The starting design is an 89-residue minibinder that lays its third helix across the target, a 2-dehydro-3-deoxyphosphogluconate aldolase/(4S)-4-hydroxy-2-oxoglutarate aldolase from Cyclobacteriaceae.

Target: MNQKVLIDAMNKAGIIPVFNHKDVEATIKVMKVCHQAGLNVFEFTNRGDHSLSVFKELKKASAHWEDFYLGIGTIFFKEQAADFIEAGADFLVSPVWDLELAEYAKSQKITWIPGIGTVSEAFQAFKFGIPLIKVFPANVLGPEFVASVKSVIPDLLVMPTGGVHPEEGNLKTWFDAGVHCVGMGSQLFSKVLIQEKQFEKLGDNINQASGILNRFRNSSVK

Starting design: GLSLAELEAKAKALEAQAKELDGAFKDLPKLLEKLKKVTKEGGDALAKAKGIFTKKEFSKLKDAFFDAFDEVEDASYEVYKKMIALRAQ

Predicted starting complex, target first:
């Protein structure tokens, strides 16, 4: 996987869905409505014992999807990374900075997005040559922290996760702070709609979120 | 246009909405304290284990942390949605 291609795809999507579910068929439908809405970079998470087996099925089901990238989050150890790389993960995400993971991901030529919470951690990632970091938990750190990282390390790309809502005011606040893209989890995915298998309505909600972002980002560039 | 009965019904609906919003604001600090507690317990367990903490035990603490974090995020978003809904009225 070409790192530059993935990083560019993340900016184009703007919103990176973060999701975990034990039901393979339901998750494929969630991924499909995201893909149809132009959210072509998707982060499944390593939460619960089902995660690896479900992820293998998701990769199989999405193998022929054009310009779709499926990664795995909540990676803490090299052994976990190895399992998901073998399963075909397009990228890895961690909520922490860890040098052993950084070195392993580099050796495997896979994009790894570390989570950071301090400027020192951001600088360690930057020195290592990592182009994009996750700011986590972003609801605690705030858009001011993102702006601080960008002022000190302008070339480092930032993806906040936590406290990002599918609402124009919230999204504008994050993007005005200079983020590359945002990670968005449960606030994007109604549990009731998934449980009741109302994936068309879920798709409407996801299209609305993507539409909000497209409107103000395109207006600003113009 | 509205009758007295309709105005009274609308006033009662607004009162119920205000009570719901106040309840949501009260819940968020409690969930934040729960998240802090789970985080501290995880850190204390790692310190006590002195490196003997199994990856299976770590995985359980990790899942508990993210479950608590999701509860906080969901509650925070409910407060946010109620705030913007009230401002739109």
């Amino acid at each position: 996987m070409n790192q530059k291609v993935l990083i560019d795809a993340m900016n184009k999507a703007g919103i990176i869905p973060v999701f975990n579910h034990k039901d393979v068929e339901a998750t494929i439908k969630v991924m499909k409505v995201c893909h149809q809405a132009g959210l072509n970079v998707f982060e499944f998470t390593n939460r619960g014992d089902h995660s690896l087996s479900v992820f293998k099925e998701l990769k199989k089901a999405s193998a022929h999807w054009e310009d779709f990238y499926l990664g795995i989050g909540t990676i803490f150890f090299k052994e976990q990374a190895a399992d998901f790389i073998e399963a075909g993960a397009d990228f890895l995400v961690s909520p922490v900075w860890d040098l052993e993971l950084a070195e392993y991901a580099k050796s495997q030529k896979i994009t790894w997005i570390p989570g950071i919470g301090t400027v020192s951690e951001a600088f360690q990632a930057f020195k290592f040559g990592i182009p994009l970091i996750k700011v986590f938990p972003a609801n605690v750190l705030g858009p001011e922290f993102v702006a601080s990282v960008k002022s000190v390390i302008p070339d480092l790309l930032v993806m906040p996760t936590g406290g990002v809502h599918p609402e124009e005011g919230n999204l504008k606040t994050w993007f005005d702070a200079g983020v590359h893209c945002v990670g968005m989890g449960s606030q994007l995915f109604s549990k009731v709609l998934i449980q009741e298998k109302q994936f068309e309505k879920l798709g409407d909600n996801i299209n609305q979120a993507s539409g909000i972002l497209n409107r103000f980002r395109n207006s600003s560039v113009k | 246009g509205l009758s007295l009965a309709e105005l009274e019904a609308k006033a009662k609906a607004l009162e119920a909405q205000a009570k719901e919003l106040d309840g949501a604001f009260k819940d968020l600090p409690k969930l934040l304290e729960k998240l802090k507690k789970v985080t501290k317990e995880g850190g204390d367990a790692l310190a006590k284990a002195k490196g003997i903490f199994t990856k299976k035990e770590f995985s359980k603490l990790k899942d508990a942390f993210f479950d608590a974090f999701d509860e906080v995020e969901d509650a925070s978003y409910e407060v946010y949605k109620k705030m913007i809904a009230l401002r739109a009225q």

All structures and binding changes here come from a computational model judging predicted interfaces, and none is measured.

Binder F58, F65, F66 and F69 rest on a largely nonpolar target surface that includes F76, F77, P95 and F136. Binder D67 and D70 form salt bridges with target R47. Farther along the helix, binder E73, D74, Y77 and Y80 meet the target's G162–E167 loop and S186, Q187 and K191. Each step mutates the incumbent, the best design so far, and is compared with it.

Step 1 changes K to I at position 62, F to N at 66 and F to W at 69. These mutations decrease the binder's predicted affinity, and the model cannot place the variant reliably. Binder K62 hydrogen-bonds to the target's N46 backbone, while F66 sits among target R47, T74, F76, P95 and F136. A small polar asparagine probably fills that space poorly, though the other mutations may contribute.

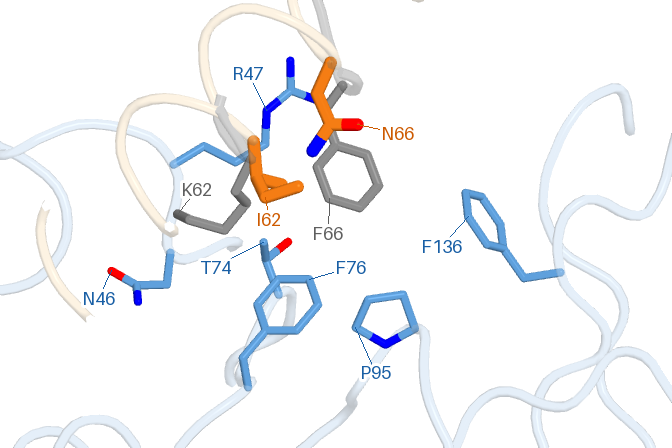
F66N and K62I near target N46, R47, F76 and F136, with old side chains gray, new ones orange and target residues blue. Dashes in these pictures mark polar contacts in a single prediction; the description keeps to bonds found in a majority of the models.

Step 2 tries F to I at position 58, D to K at 70 and Y to F at 80. Predicted call: greatly reduces binding, with no dependable pose. Lysine replaces an acid paired with target R47, so repulsion is plausible. The variant also gives up the ring against target F76 and F77 and the hydroxyl suited to bonding target E167.

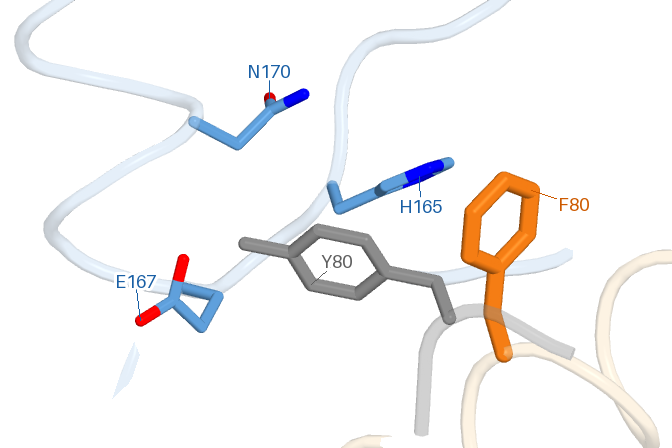
Y80F laid onto the earlier pose, near target H165, E167 and N170.

Step 3 changes L to E at position 31, T to I at 39 and F to Y at 69. The predicted outcome is a gain in binding. On helix 2, I39 packs against target P137 and V140, where threonine made no lasting contact. Y69 keeps its ring on target F136, and position 31 stays off the interface. The added nonpolar contact is a plausible cause, and all three mutations carry forward.

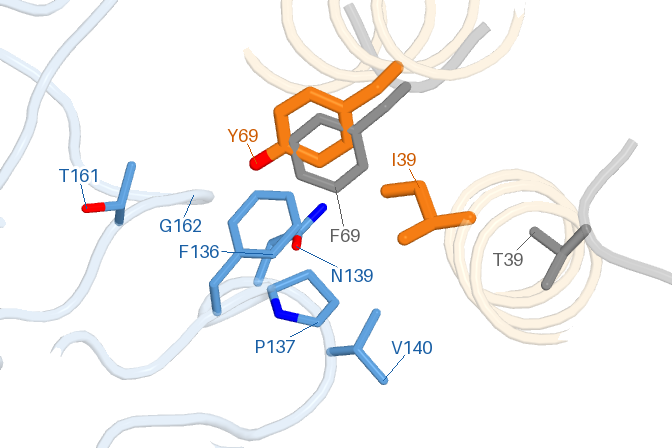
F69Y and T39I near target F136, P137 and V140.

Step 4 combines K to R at position 50, K to E at 62, Y to R at 69 and Y to F at 80. Predicted affinity falls sharply, and the pose becomes uncertain. In the incumbent, loop residue K50 pairs with target D98, which arginine could also do. Reversing the charge at 62, putting a charge against target F136 and removing the Y80 hydroxyl are all possible costs.

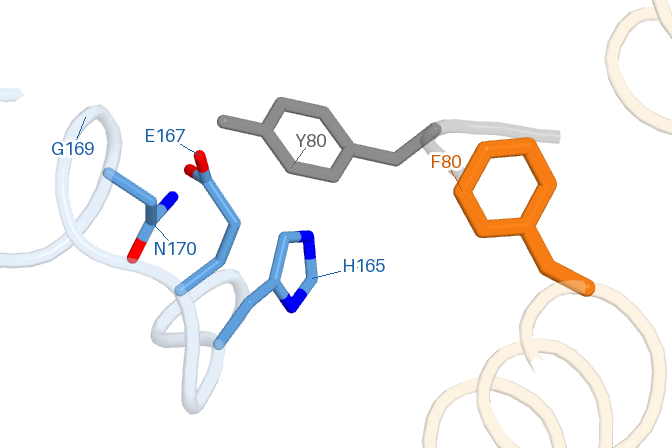
Y80F laid onto the earlier pose, beside target H165, E167 and N170.

Step 5 changes K to G at position 50, F to M at 58, Y to R at 80 and I to H at 84. Together they greatly decrease predicted affinity and leave no trustworthy pose. Glycine cannot bridge to target D98, and methionine offers target F76 and F77 no ring. Binder Y80 and I84 both lie against target E167 in the incumbent, so both ends of the interface are altered at once.

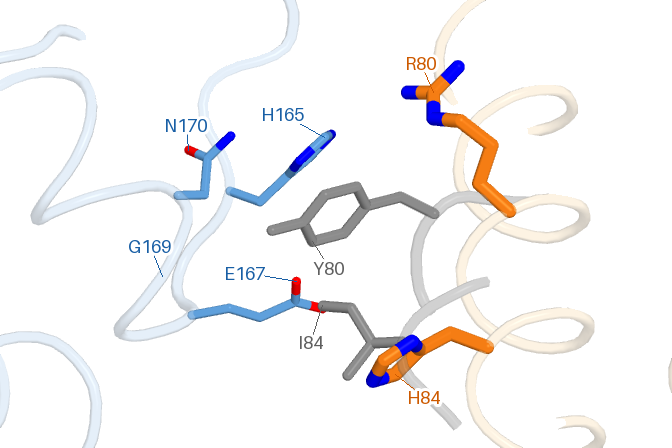
Y80R and I84H near target H165, E167 and N170.

Step 6 tries K to Q at position 50, K to A at 55, E to F at 73 and D to E at 74. Predicted call: greatly reduces binding, without a settled pose. The lysine mutations remove the charges paired with target D98 and E79. Phenylalanine cannot reproduce the side-chain hydrogen bonds of binder E73 to target N139 and Q187, and the longer acid at 74 may fit target S186 and K191 differently.

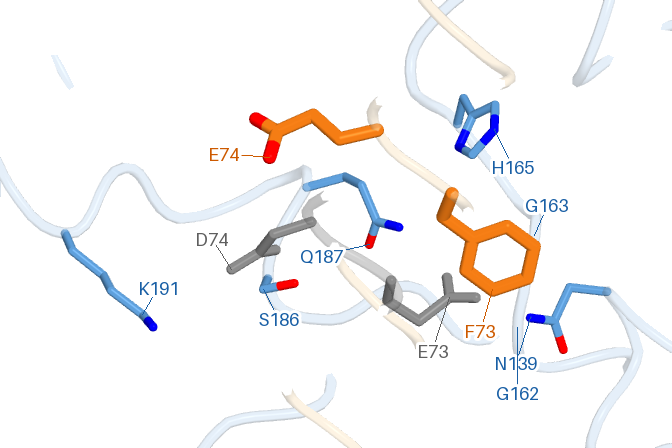
E73F and D74E laid onto the earlier pose, near target N139, S186, Q187 and K191.

Step 7 changes A to V at position 13, G to L at 43 and L to K at 86. The predicted outcome is a large gain in binding. L43 reaches from helix 2 to target V96 and F136, where glycine had no side chain to offer. Positions 13 and 86 stay clear of the target, so the new hydrophobic packing is the likeliest explanation, perhaps helped by a steadier helix. All three join the incumbent.

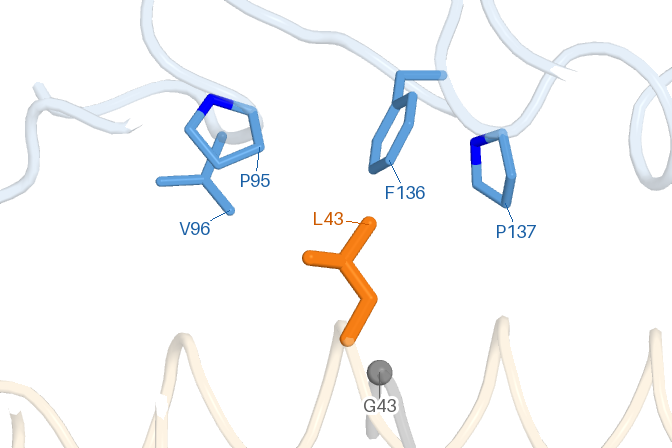
G43L near target P95, V96, F136 and P137.

Step 8 combines K to F at position 50, D to Y at 67 and Y to H at 80. Predicted affinity falls steeply. F50 still touches target F77 but loses the D98 salt bridge and the hydrogen bond to the F76 backbone. Y67 abandons target R47, and binder F66 loses its backbone bond to that arginine. H80 keeps target H165 and E167 but misses N170. The lost charge pairs probably matter.

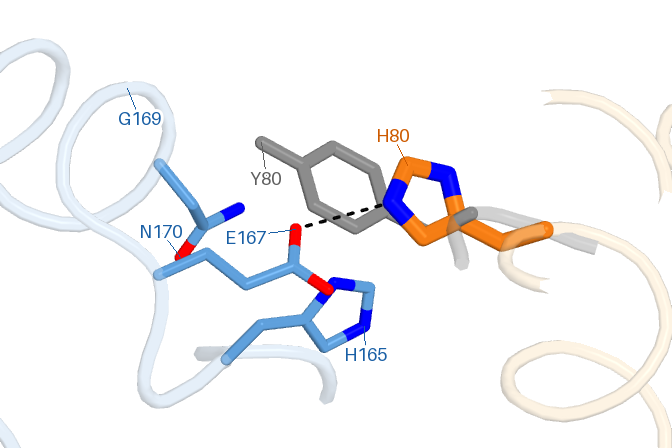
Y80H near target H165, E167 and N170.

Step 9 changes K to L at position 26, K to A at 62 and Y to E at 80. These mutations leave predicted affinity essentially unaltered, so the incumbent stays. Position 26 is off the interface. A62 loses the bond to target N46 and only grazes F76, suggesting that the lysine is dispensable here. E80 hydrogen-bonds to target H165 and N170, which may offset sitting near the like charge of E167.

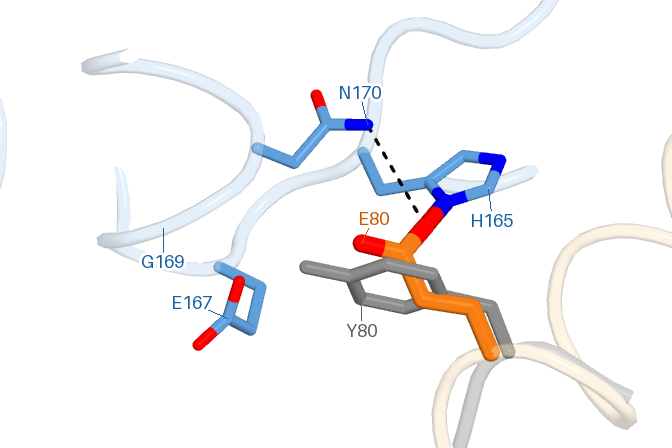
Y80E near target H165, E167 and N170.

Step 10 tries K to Q at position 50, Y to F at 69 and Y to E at 80. Predicted call: reduces binding. Q50 keeps target F77 but loses D98 and the F76 backbone. F69 spreads onto target P137 and G162, while E80 bonds to target H165 and no longer reaches N170. Since E80 was tolerated in step 9, suspicion leans toward the lost links at 50.

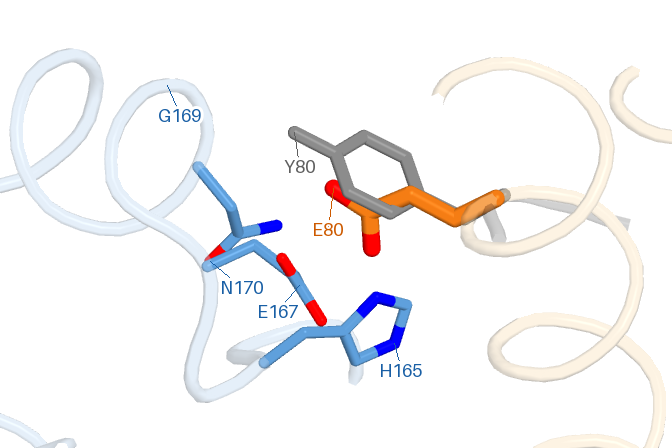
Y80E beside target H165, E167 and N170.

Step 11 changes K to L at position 36, L to M at 43 and F to Y at 66. The predicted outcome is no real change in binding, and the incumbent stands. L36 touches target N139 and V140 as lysine did. M43 keeps target F136 but drops V96, and Y66 keeps its neighbours apart from target F136. Binder K40 gains a bond to the target's P95 backbone, while K50 loses its bond to F76. These shifts may roughly cancel.

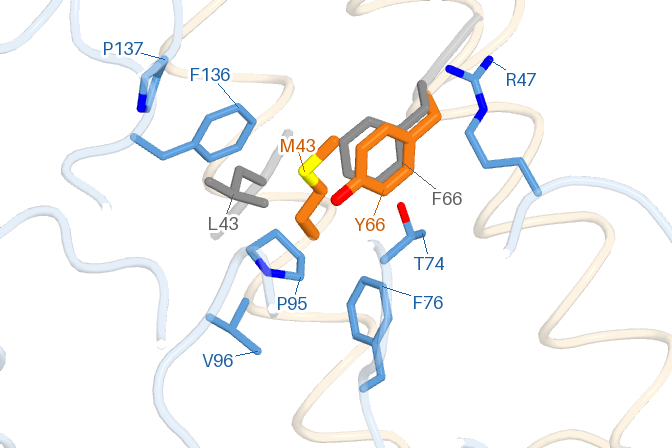
F66Y and L43M near target R47, F76, P95, V96 and F136.

Step 12 combines L to A at position 43, K to L at 62, S to A at 76 and Y to I at 77. Predicted affinity falls a long way, and no reliable pose emerges. Alanine is probably too short for target V96 and F136, and isoleucine lacks the flat ring that lies on target H165, P166 and Q187. Binder S76 only brushes H165, and K62 has been replaced before without an overall cost.

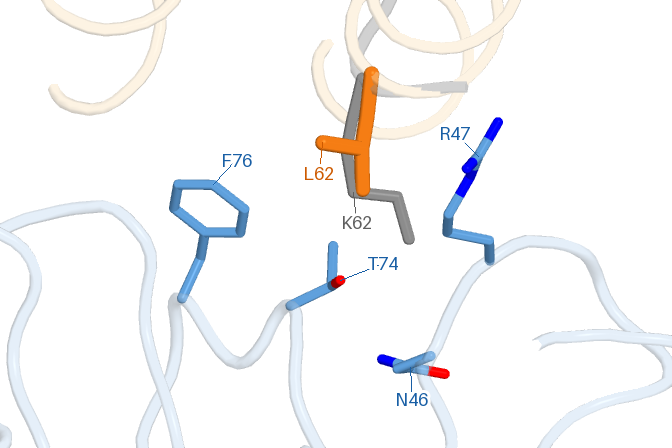
K62L near target N46, T74 and F76.

Step 13 changes K to R at position 50, F to P at 53 and K to Q at 62. The set greatly decreases predicted affinity, leaving the placement uncertain. Contacts explain little, since arginine keeps the charge for target D98, glutamine could still bond to target N46, and binder F53 has no steady target partner. Proline might distort the loop that presents residue 50.

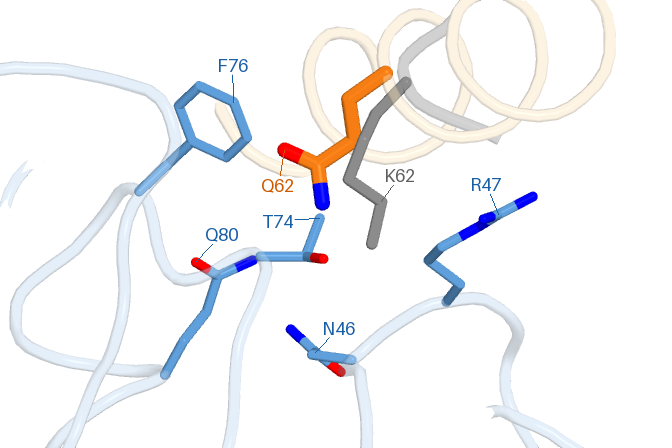
K62Q near target N46, T74, F76 and Q80.

Step 14 tries A to S at position 24, S to N at 59, F to W at 65 and E to D at 73. Predicted call: enhances binding. N59 adds a hydrogen bond to target Q80. The shorter D73 lets go of target N139, keeps G162, G163 and Q187, and also bonds to Q187 through its backbone. Binder Y69 now hydrogen-bonds to the target's G162 backbone, and it joins L43 on P137, although binder I39 leaves P137 and D74 loses target K191. Positions 24 and 65 make no lasting contact. A closer polar fit may explain the gain, and all four mutations are kept.

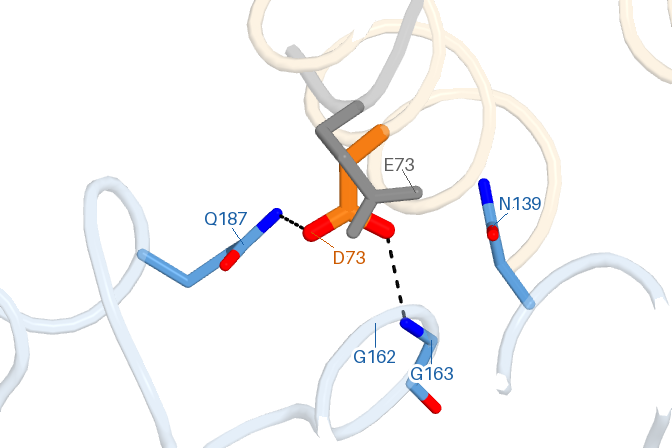
E73D near target N139, G162, G163 and Q187.

Step 15 changes L to G at position 43, K to R at 50, W to F at 65 and Y to F at 69. The predicted outcome is a loss of binding. G43 gives up target F136 and P137, and F69 loses the bond to the G162 backbone. R50 preserves the lysine's links to target D98 and F76, and F65 gains contact with target F136. The missing leucine is a likely cause, consistent with step 7, though it is not isolated.

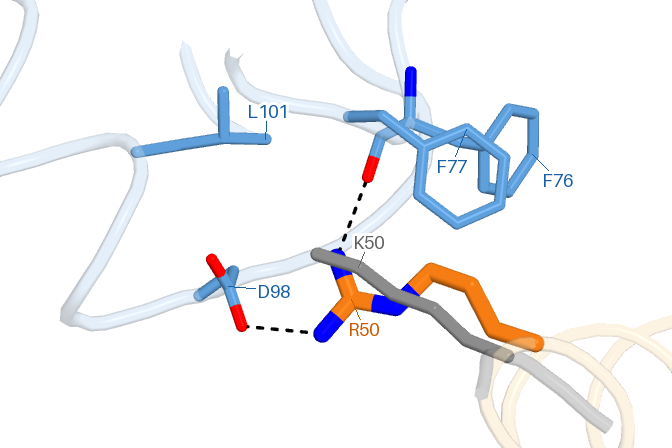
K50R near target F76, F77, D98 and L101.

The best design is the incumbent from step 14, carrying the mutations of steps 3, 7 and 14. It is predicted to bind far better than the start, with a confidently modelled interface.

Final design: GLSLAELEAKAKVLEAQAKELDGSFKDLPKELEKLKKVIKEGLDALAKAKGIFTKKEFNKLKDAWFDAYDEVDDASYEVYKKMIAKRAQ

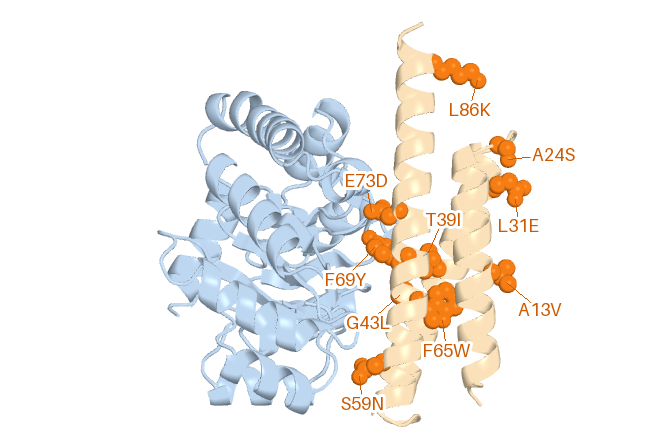
The final complex, with the target pale blue, the binder pale orange and side chains that differ from the start as orange spheres.

The predictions favor a binder that covers the target's nonpolar surface from two helices. That means a bulky hydrophobic residue at 43 against F136 and P137, and aromatics at 58, 66 and 69 over F76, F77, P95 and F136, with tyrosine at 69 also bonding to G162. Around this core they favor positive charges at 50 and 55 for target D98 and E79, and acids at 67 and 70 for R47. Asparagine at 59 suits target Q80, aspartate at 73 suits G163 and Q187, and tyrosines at 77 and 80 suit the H165 loop, although positions 62 and 80 show some latitude.

The predictions disfavor variants that shrink residue 43, strip the rings from 58, 66, 69 or 77, neutralize residue 50, or replace the acids facing target R47. Because mutations always come in groups, each of these preferences is an inference.